A nanobody against an archaeal carrier domain: design review

The nanobody covers a greasy strip along one helix of the target, extended by a neighboring loop and a second helix, with acidic side chains set among the oily ones. The target is a carrier domain-containing protein from Archaea, and the chain used here may be only one domain of it. Every structure and every binding outcome below was computed, not measured.

Target sequence: MTDFEDKLLEILSKVLLLEKNAISDDLRRKDFEAWDSMAHLIIVSEIENEFEIFFEDEEVIDLWTVGDIKKVLSTKLSP

Starting nanobody: EVQLVESGGGLVQAGGSLRLSCVASGIDVSTGFLAWYRQPPGNERDWVATIYRGLTLYADSVKGRFTVSRDNAKNTLYLQMNSLEPEDTATYYCWDVRNQIWGQGTLVTVSS

Residues are numbered sequentially along each chain shown, not by an antibody numbering scheme. On the target, Met38, Leu41, Ile42, Val44 and Ser45 form the helical strip, with Glu48 and Asn49 further along. Phe54, Phe55 and Glu56 lie in the loop, and Asp57, Val60 and Ile61 on the second helix.

In the starting nanobody, Phe33 in CDR1 lay across Met38, Leu41, Ile42 and Ser45. Most other contacts came from CDR2. Tyr52 touched Ser45 and hydrogen-bonded to Glu48; Arg53 formed a salt bridge with Glu48, lay against Phe54 and hydrogen-bonded to the backbone of Phe55. Leu55 sat on Asp57, Val60 and Ile61, Leu57 on Ser37 and Leu41, and Thr50 on Met38. Val97 in CDR3 met Met38 and Ile42, and the framework residue Trp47 also reached Met38. This was the first running best.

The L55I variant was predicted to bind the target about as well as the running best, which stayed unchanged. In CDR2, Leu55 had rested on the target's Asp57, Val60 and Ile61; Ile55 kept Val60 and turned to Leu41 instead. The two side chains are equally oily and similar in size, which probably explains why the exchange cost nothing.

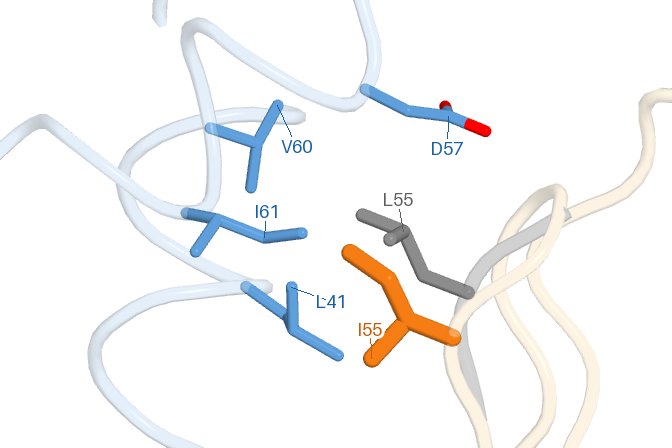
L55I in CDR2, with the old side chain in gray, the new one in orange and the target's Leu41, Asp57, Val60 and Ile61 in blue. The close-ups each come from a single predicted structure, whose polar contacts are dashed; the text goes by what most predictions agree on, which may be fewer bonds.

One would have expected the variant carrying A35F and L55Y, compared with the running best, to bind the target more weakly, and it was not carried forward. Ala35, in CDR1, had only grazed the target's Met38, while Leu55 sat against the second helix. The model settled on no reliable placement, so the new contacts can't be read. Both swaps put a bulky aromatic ring where a smaller side chain had been, and poor fit is a plausible reason, but the pair was not separated.

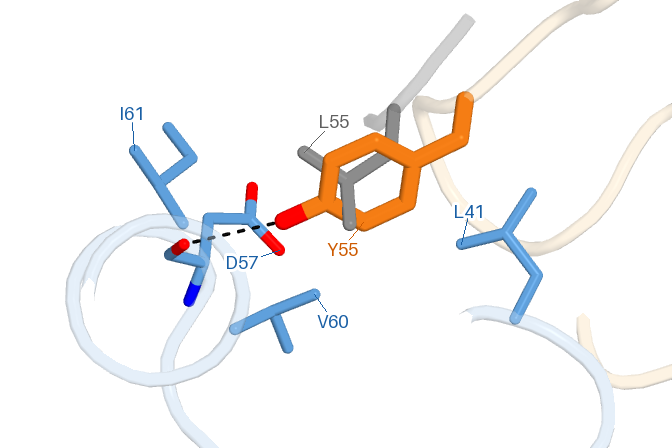
L55Y in CDR2, beside the target's Leu41, Asp57, Val60 and Ile61.

The model suggested that F33Y, A35D and R98Y together left affinity for the target far lower than before, so the running best stood. Phe33 had covered the oily helical strip, whereas Ala35 and Arg98 made only slight contact, with Met38 and Ser45. No dependable pose emerged. Asp35 placed a negative charge near an oily methionine on a target rich in acidic residues, which may have hurt, though any of the three swaps could have contributed.

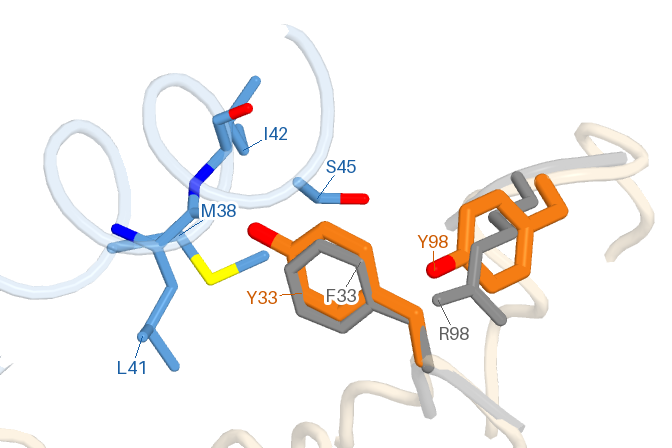
F33Y and R98Y laid onto the earlier design's pose, near the target's Met38, Leu41, Ile42 and Ser45.

Binding of this binder to the target, given L57Q, was predicted to stay level, and the running best was kept. Gln57 still touched Ser37 and Leu41, and its side chain added a hydrogen bond to the backbone of Ser37. Elsewhere, the binder's Tyr37 gained contact with the target's Met38 while Val97 lost it. The new polar contact may have made up for the less oily side chain.

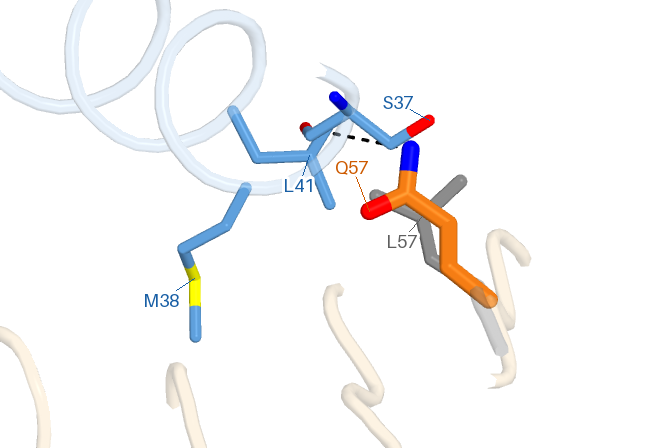
L57Q in CDR2, with the target's Ser37, Met38 and Leu41.

Versus the running best, the R98T variant was probably an equally good binder, and nothing was carried forward. Arg98, in CDR3, had made only passing contact with the target's Ser45, and Thr98 kept no lasting contact at all. Since the arginine was doing little in this pose, its removal probably had little to disturb.

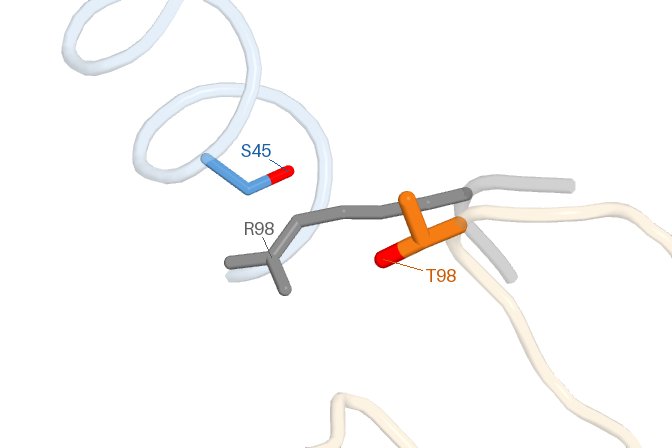
R98T in CDR3, with the target's Ser45.

The variant combining F33T and G54S was predicted to bind the target far worse, leaving the running best in place. Phe33 had filled the oily strip, and Gly54 in CDR2 had lightly touched Asp57. The new pose was too uncertain to interpret. Threonine is smaller and more polar than phenylalanine, so it would be expected to cover the strip poorly, but Ser54 may share the blame.

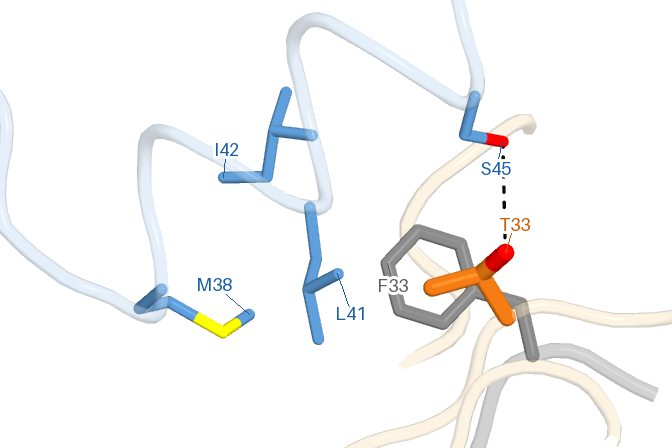
F33T in CDR1, with the target's Met38, Leu41, Ile42 and Ser45.

One would have expected the F33L variant, compared with the running best, to bind the target just as tightly; it did not replace that design. Leu33 held on to Leu41 and Ile42 but gave up the contacts Phe33 had made with Met38 and Ser45, and Val97 also left Met38. Leucine is still large and oily, which probably let it stand in for the ring despite the narrower contact.

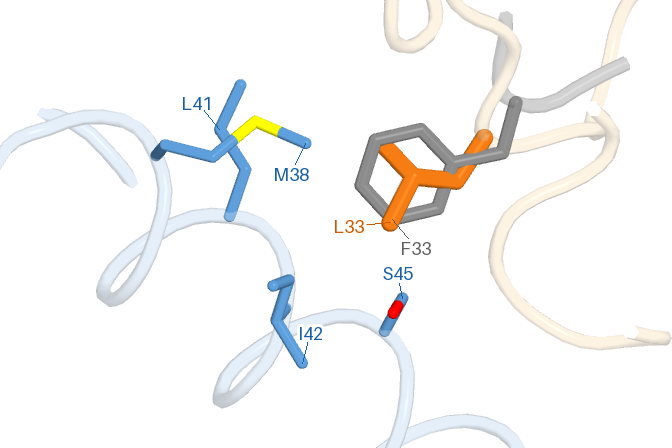
F33L in CDR1, with the target's Met38, Leu41, Ile42 and Ser45.

The model suggested that F33N, G54S and R98V together left affinity for the target far lower than before, and all three were dropped. They removed the ring at 33, altered the glycine near Asp57 and took away the positive charge near Ser45. No trustworthy placement was found. A polar asparagine facing an oily strip is a likely weakness, though the trio doesn't show how much each swap cost.

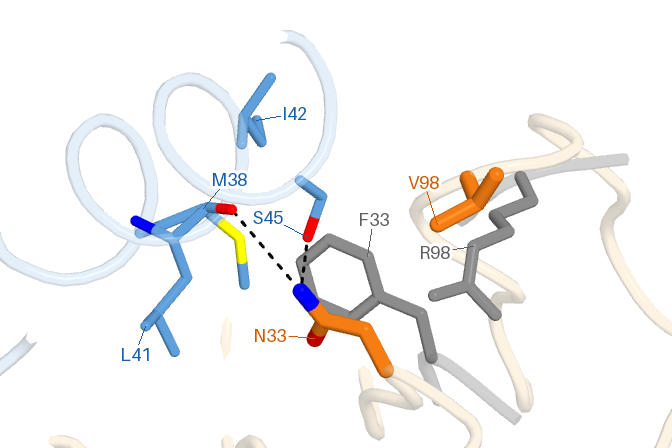
F33N and R98V, with the target's Met38, Leu41, Ile42 and Ser45.

Binding of this binder to the target, given F33V, was predicted to drop, so Phe33 remained. This swap was made alone, which ties the loss to position 33. The variant's pose was not reliable enough to show what Val33 touched. Valine is oily but smaller than either phenylalanine or leucine, so it probably filled too little of the space over Met38, Leu41, Ile42 and Ser45.

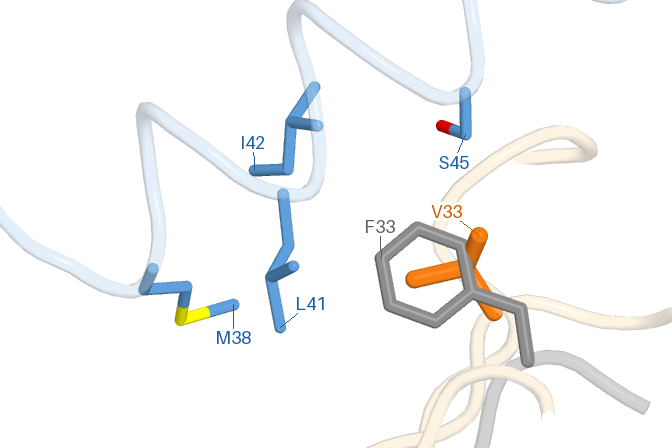
F33V in CDR1, with the target's Met38, Leu41, Ile42 and Ser45.

Versus the running best, the variant with F33L and V97F was probably an equally good binder, and the running best did not change. Leu33 touched Leu41, Ile42 and Ser45. Phe97 kept Ile42 but not Met38, which Leu57 now reached. Oily side chains were exchanged for oily ones on an oily surface, which may be why the balance held; the larger ring at 97 brought no visible gain.

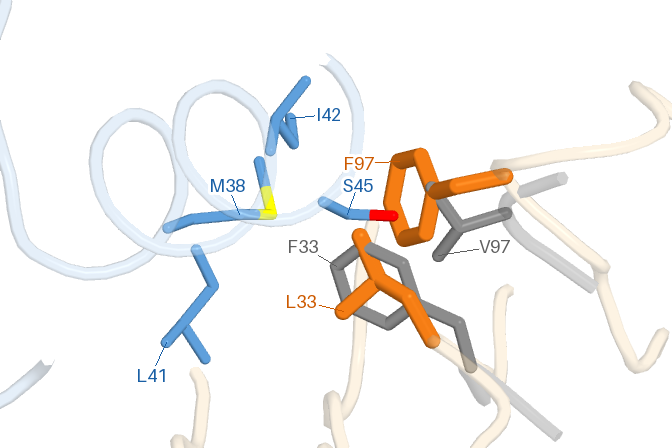
F33L in CDR1 and V97F in CDR3, with the target's Met38, Leu41, Ile42 and Ser45.

The variant carrying R53H, L55I and N99R was predicted to bind the target better, and it became the running best. Arg53 had paired with Glu48 by charge; His53 hydrogen-bonded to both Glu48 and Asp57, touched Phe54 and Val60, and kept its side-chain hydrogen bond to the backbone of Phe55. Ile55 sat on Leu41 and Val60, and Leu57 gained Met38. Neither Asn99 nor Arg99 held a lasting target contact. Histidine's shorter, partly aromatic side chain may suit a spot where acidic and oily residues meet. L55I alone had made no difference to the starting design, but R53H and N99R were not tested apart.

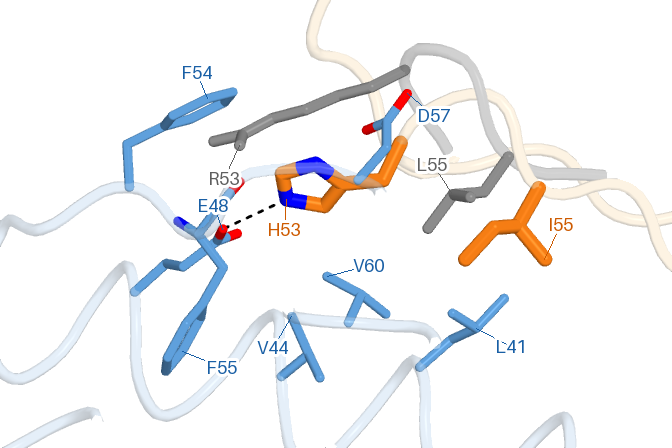
R53H and L55I in CDR2, with the target's Leu41, Val44, Glu48, Phe54, Phe55, Asp57 and Val60.

One would have expected the T31R variant, compared with the new running best, to bind the target more tightly, and it took over that place. In CDR1, Thr31 had met nothing on the target for long, while Arg31 lay against Phe54. Ile55 lost its touch on Val60, evidently a price worth paying. The longer side chain probably reached a loop that threonine could not.

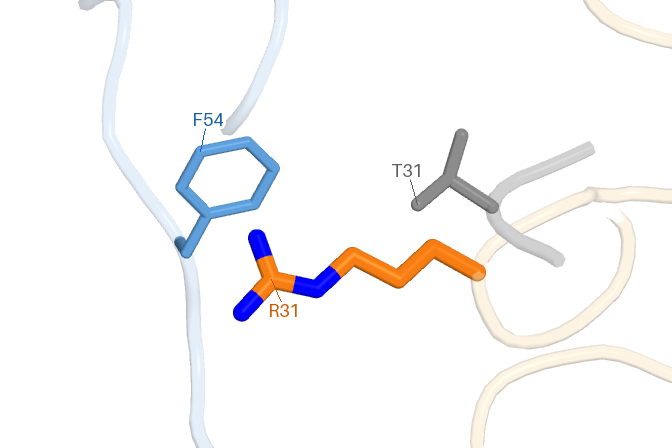
T31R in CDR1, with the target's Phe54.

The model suggested that I55L with R98L left affinity for the target far lower than before, and neither was kept. Leu55 exchanged Leu41 for Asp57, Val60 and Ile61, while Leu98 exchanged Asn49 for Ser45. Phe33 gained Met38, Tyr52 gained Val44, and the backbone of Gly54 hydrogen-bonded to Asp57. Against that, His53 lost its hydrogen bonds to Glu48 and Asp57 and its contact with Phe55. Losing those polar links may account for much of the fall, but the pair can't be split.

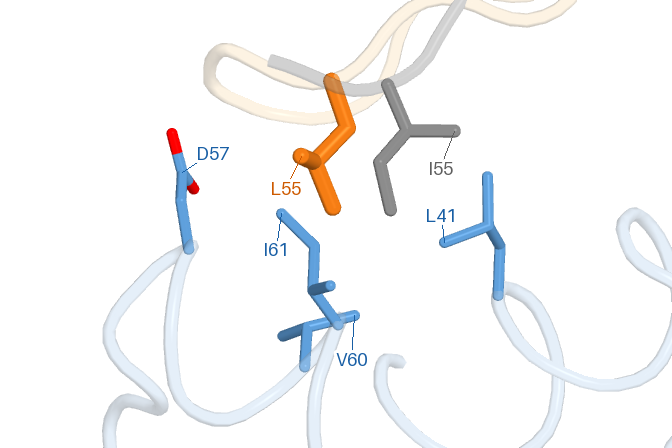
I55L in CDR2, with the target's Leu41, Asp57, Val60 and Ile61.

Binding of this binder to the target, given F33R and I55Y, was predicted to drop sharply, so both original side chains stayed. Phe33 had covered Leu41, Ile42 and Ser45, and Ile55 had sat on Leu41. The variant gave no pose clear enough to read. Placing a charged arginine against this oily strip is the likelier problem, but Tyr55 came with it.

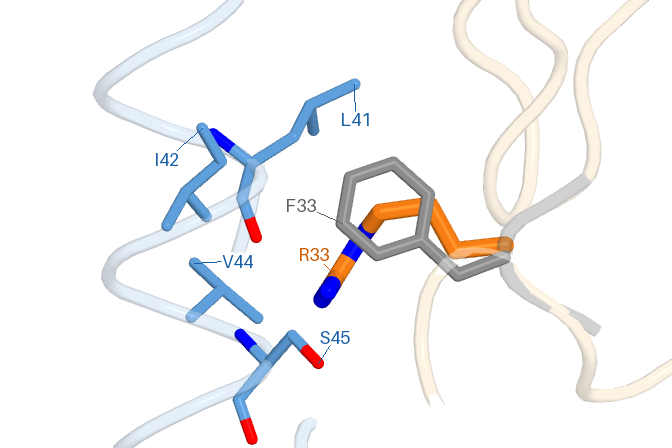
F33R laid onto the earlier design's pose, with the target's Leu41, Ile42, Val44 and Ser45.

Versus the running best, the variant with F33L and R98S was probably a far weaker binder, and it went no further. Leu33 kept Phe33's contacts with Leu41, Ile42 and Ser45. Ser98 hydrogen-bonded to Ser45 and Asn49, where Arg98 had only touched Asn49. Tyr52 gained Val44, the backbone of Gly54 hydrogen-bonded to Asp57, and Ile55 regained Val60. His53, however, lost its hydrogen bond to Glu48 and its contacts with Phe55 and Val60. That loss may have contributed, but the mixed contacts don't fully explain so large a fall.

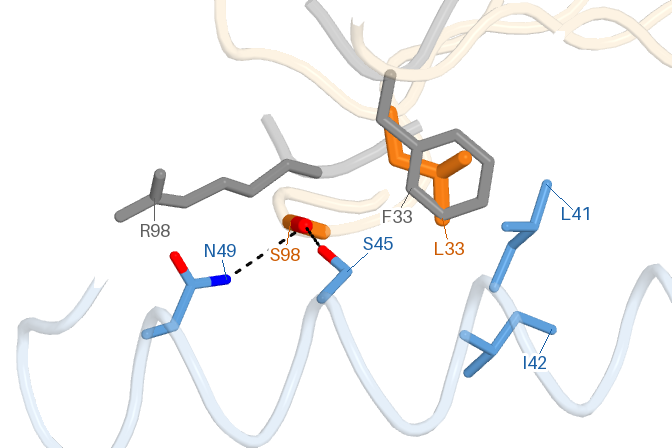
F33L in CDR1 and R98S in CDR3, with the target's Leu41, Ile42, Ser45 and Asn49.

The variant with S30R and Y52F was predicted to bind the target better, and it became the running best. Tyr52 had touched Leu41 and Ser45 and hydrogen-bonded to Glu48. Phe52 gave up that hydrogen bond, kept Leu41 and Ser45, and added Val44. Neither Ser30 nor Arg30 held a lasting contact. A fully oily ring probably suits this part of the helix, although the share owed to Arg30 is unknown.

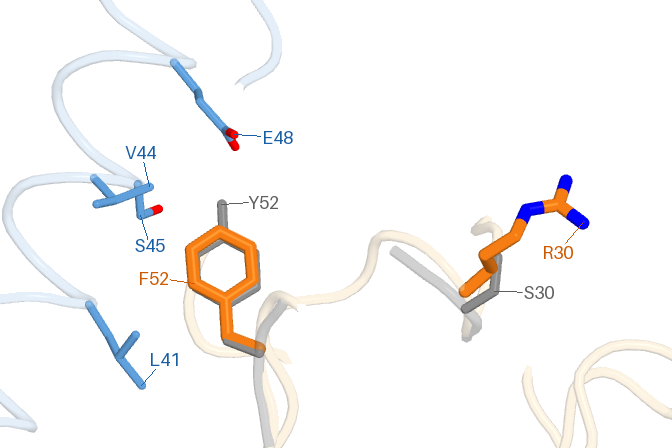
Y52F in CDR2 and S30R in CDR1, with the target's Leu41, Val44, Ser45 and Glu48.

One would have expected the variant with F52H and H53Y, compared with the running best, to bind the target far more weakly, and it was set aside. Phe52 had lain on Leu41, Val44 and Ser45, while His53 hydrogen-bonded to Glu48 and Asp57 and touched Phe55 and Val60. The new pose could not be trusted. A more polar ring at 52 would probably sit less well on the oily helix, but His53 was lost at the same time.

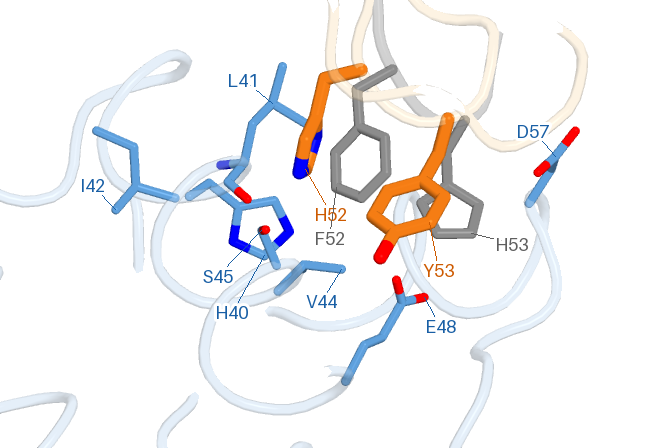
F52H and H53Y laid onto the earlier design's pose, with the target's His40, Leu41, Ile42, Val44, Ser45, Glu48 and Asp57.

The model suggested that F52Y with H53R left affinity for the target far lower than before, so Phe52 and His53 were retained. These swaps restored the starting residues at both positions. Tyr52 hydrogen-bonded to Glu48 but kept only Leu41 from the oily strip. Arg53 regained its salt bridge with Glu48, its contact with Phe54 and its side-chain hydrogen bond to the backbone of Phe55, but lost Asp57 and Val60. Phe33 and Val97 both gained Met38. With a salt bridge regained, the contacts alone don't explain the size of the drop.

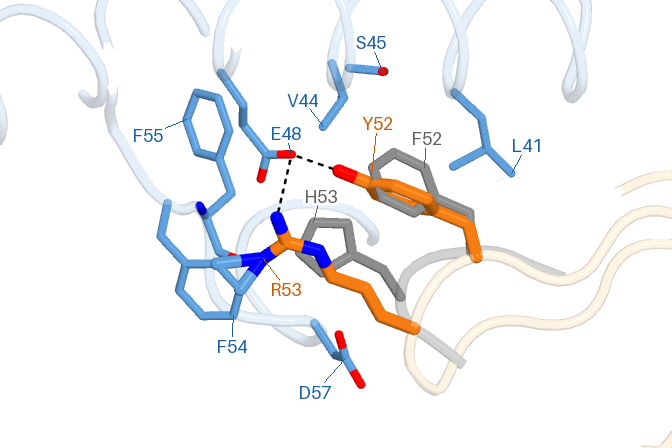
F52Y and H53R in CDR2, with the target's Leu41, Val44, Ser45, Glu48, Phe54, Phe55 and Asp57.

Binding of this binder to the target, given F52S, was predicted to drop, and Phe52 stayed. Ser52 touched only Leu41, losing Val44 and Ser45. His53 gained a side-chain hydrogen bond to the backbone of Phe55 but lost its other contact with that residue and its hydrogen bond to Asp57. As a lone swap, this puts the loss down to position 52, where serine is probably too small and too polar to cover the helix.

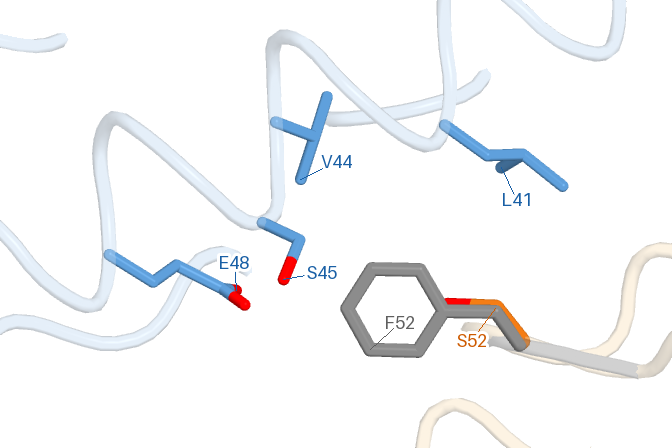
F52S in CDR2, with the target's Leu41, Val44, Ser45 and Glu48.

The best design overall was therefore the variant that brought in S30R and Y52F, on top of R53H, L55I, N99R and T31R. It was predicted to bind far better than the starting nanobody, and its modelled interface was confident.

Final nanobody: EVQLVESGGGLVQAGGSLRLSCVASGIDVRRGFLAWYRQPPGNERDWVATIFHGITLYADSVKGRFTVSRDNAKNTLYLQMNSLEPEDTATYYCWDVRRQIWGQGTLVTVSS

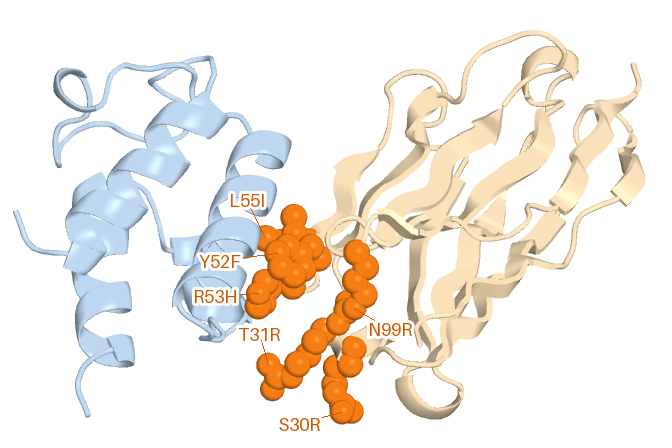
The whole final complex, with the target in pale blue, the binder in pale orange and the side chains that differ from the start shown as orange spheres.

In that final model, Phe33 and Phe52 cover the helical strip, Ile55 and Leu57 extend the oily contact, and Trp47 and Thr50 hold Met38. His53 hydrogen-bonds to Glu48 and Asp57, Arg98 forms a salt bridge with Glu48, and Arg31 lies against Phe54.

What this target wants from a binder, as far as the predictions favor anything, is a large oily side chain at position 33. Phenylalanine served throughout, leucine matched it in the starting design, and valine alone fell short. Polar or charged replacements appeared only in losing combinations, so their separate costs are unknown. Position 52 favors phenylalanine: serine alone weakened predicted binding, while histidine and tyrosine did so alongside changes at 53. Histidine at 53 suits the acidic and oily surroundings in the later designs, though it was never tested alone.

Position 55 accepts leucine or isoleucine in the starting design, and tyrosine is best avoided, with the caution that it always came with another swap. Position 57 tolerates leucine or glutamine. Arginine at 31 has the clearest individual support among the added charges; the arginines at 30 and 99 arrived with other swaps and showed no lasting contact. Arg98 was dispensable at first, but its replacements in later designs, always paired, went with large predicted losses, so keeping it is the safer choice. Above all, the predictions favor keeping the helical strip covered with large oily side chains, placing hydrogen-bonding or positive groups near Glu48 and Asp57, and avoiding small or polar side chains over the strip itself.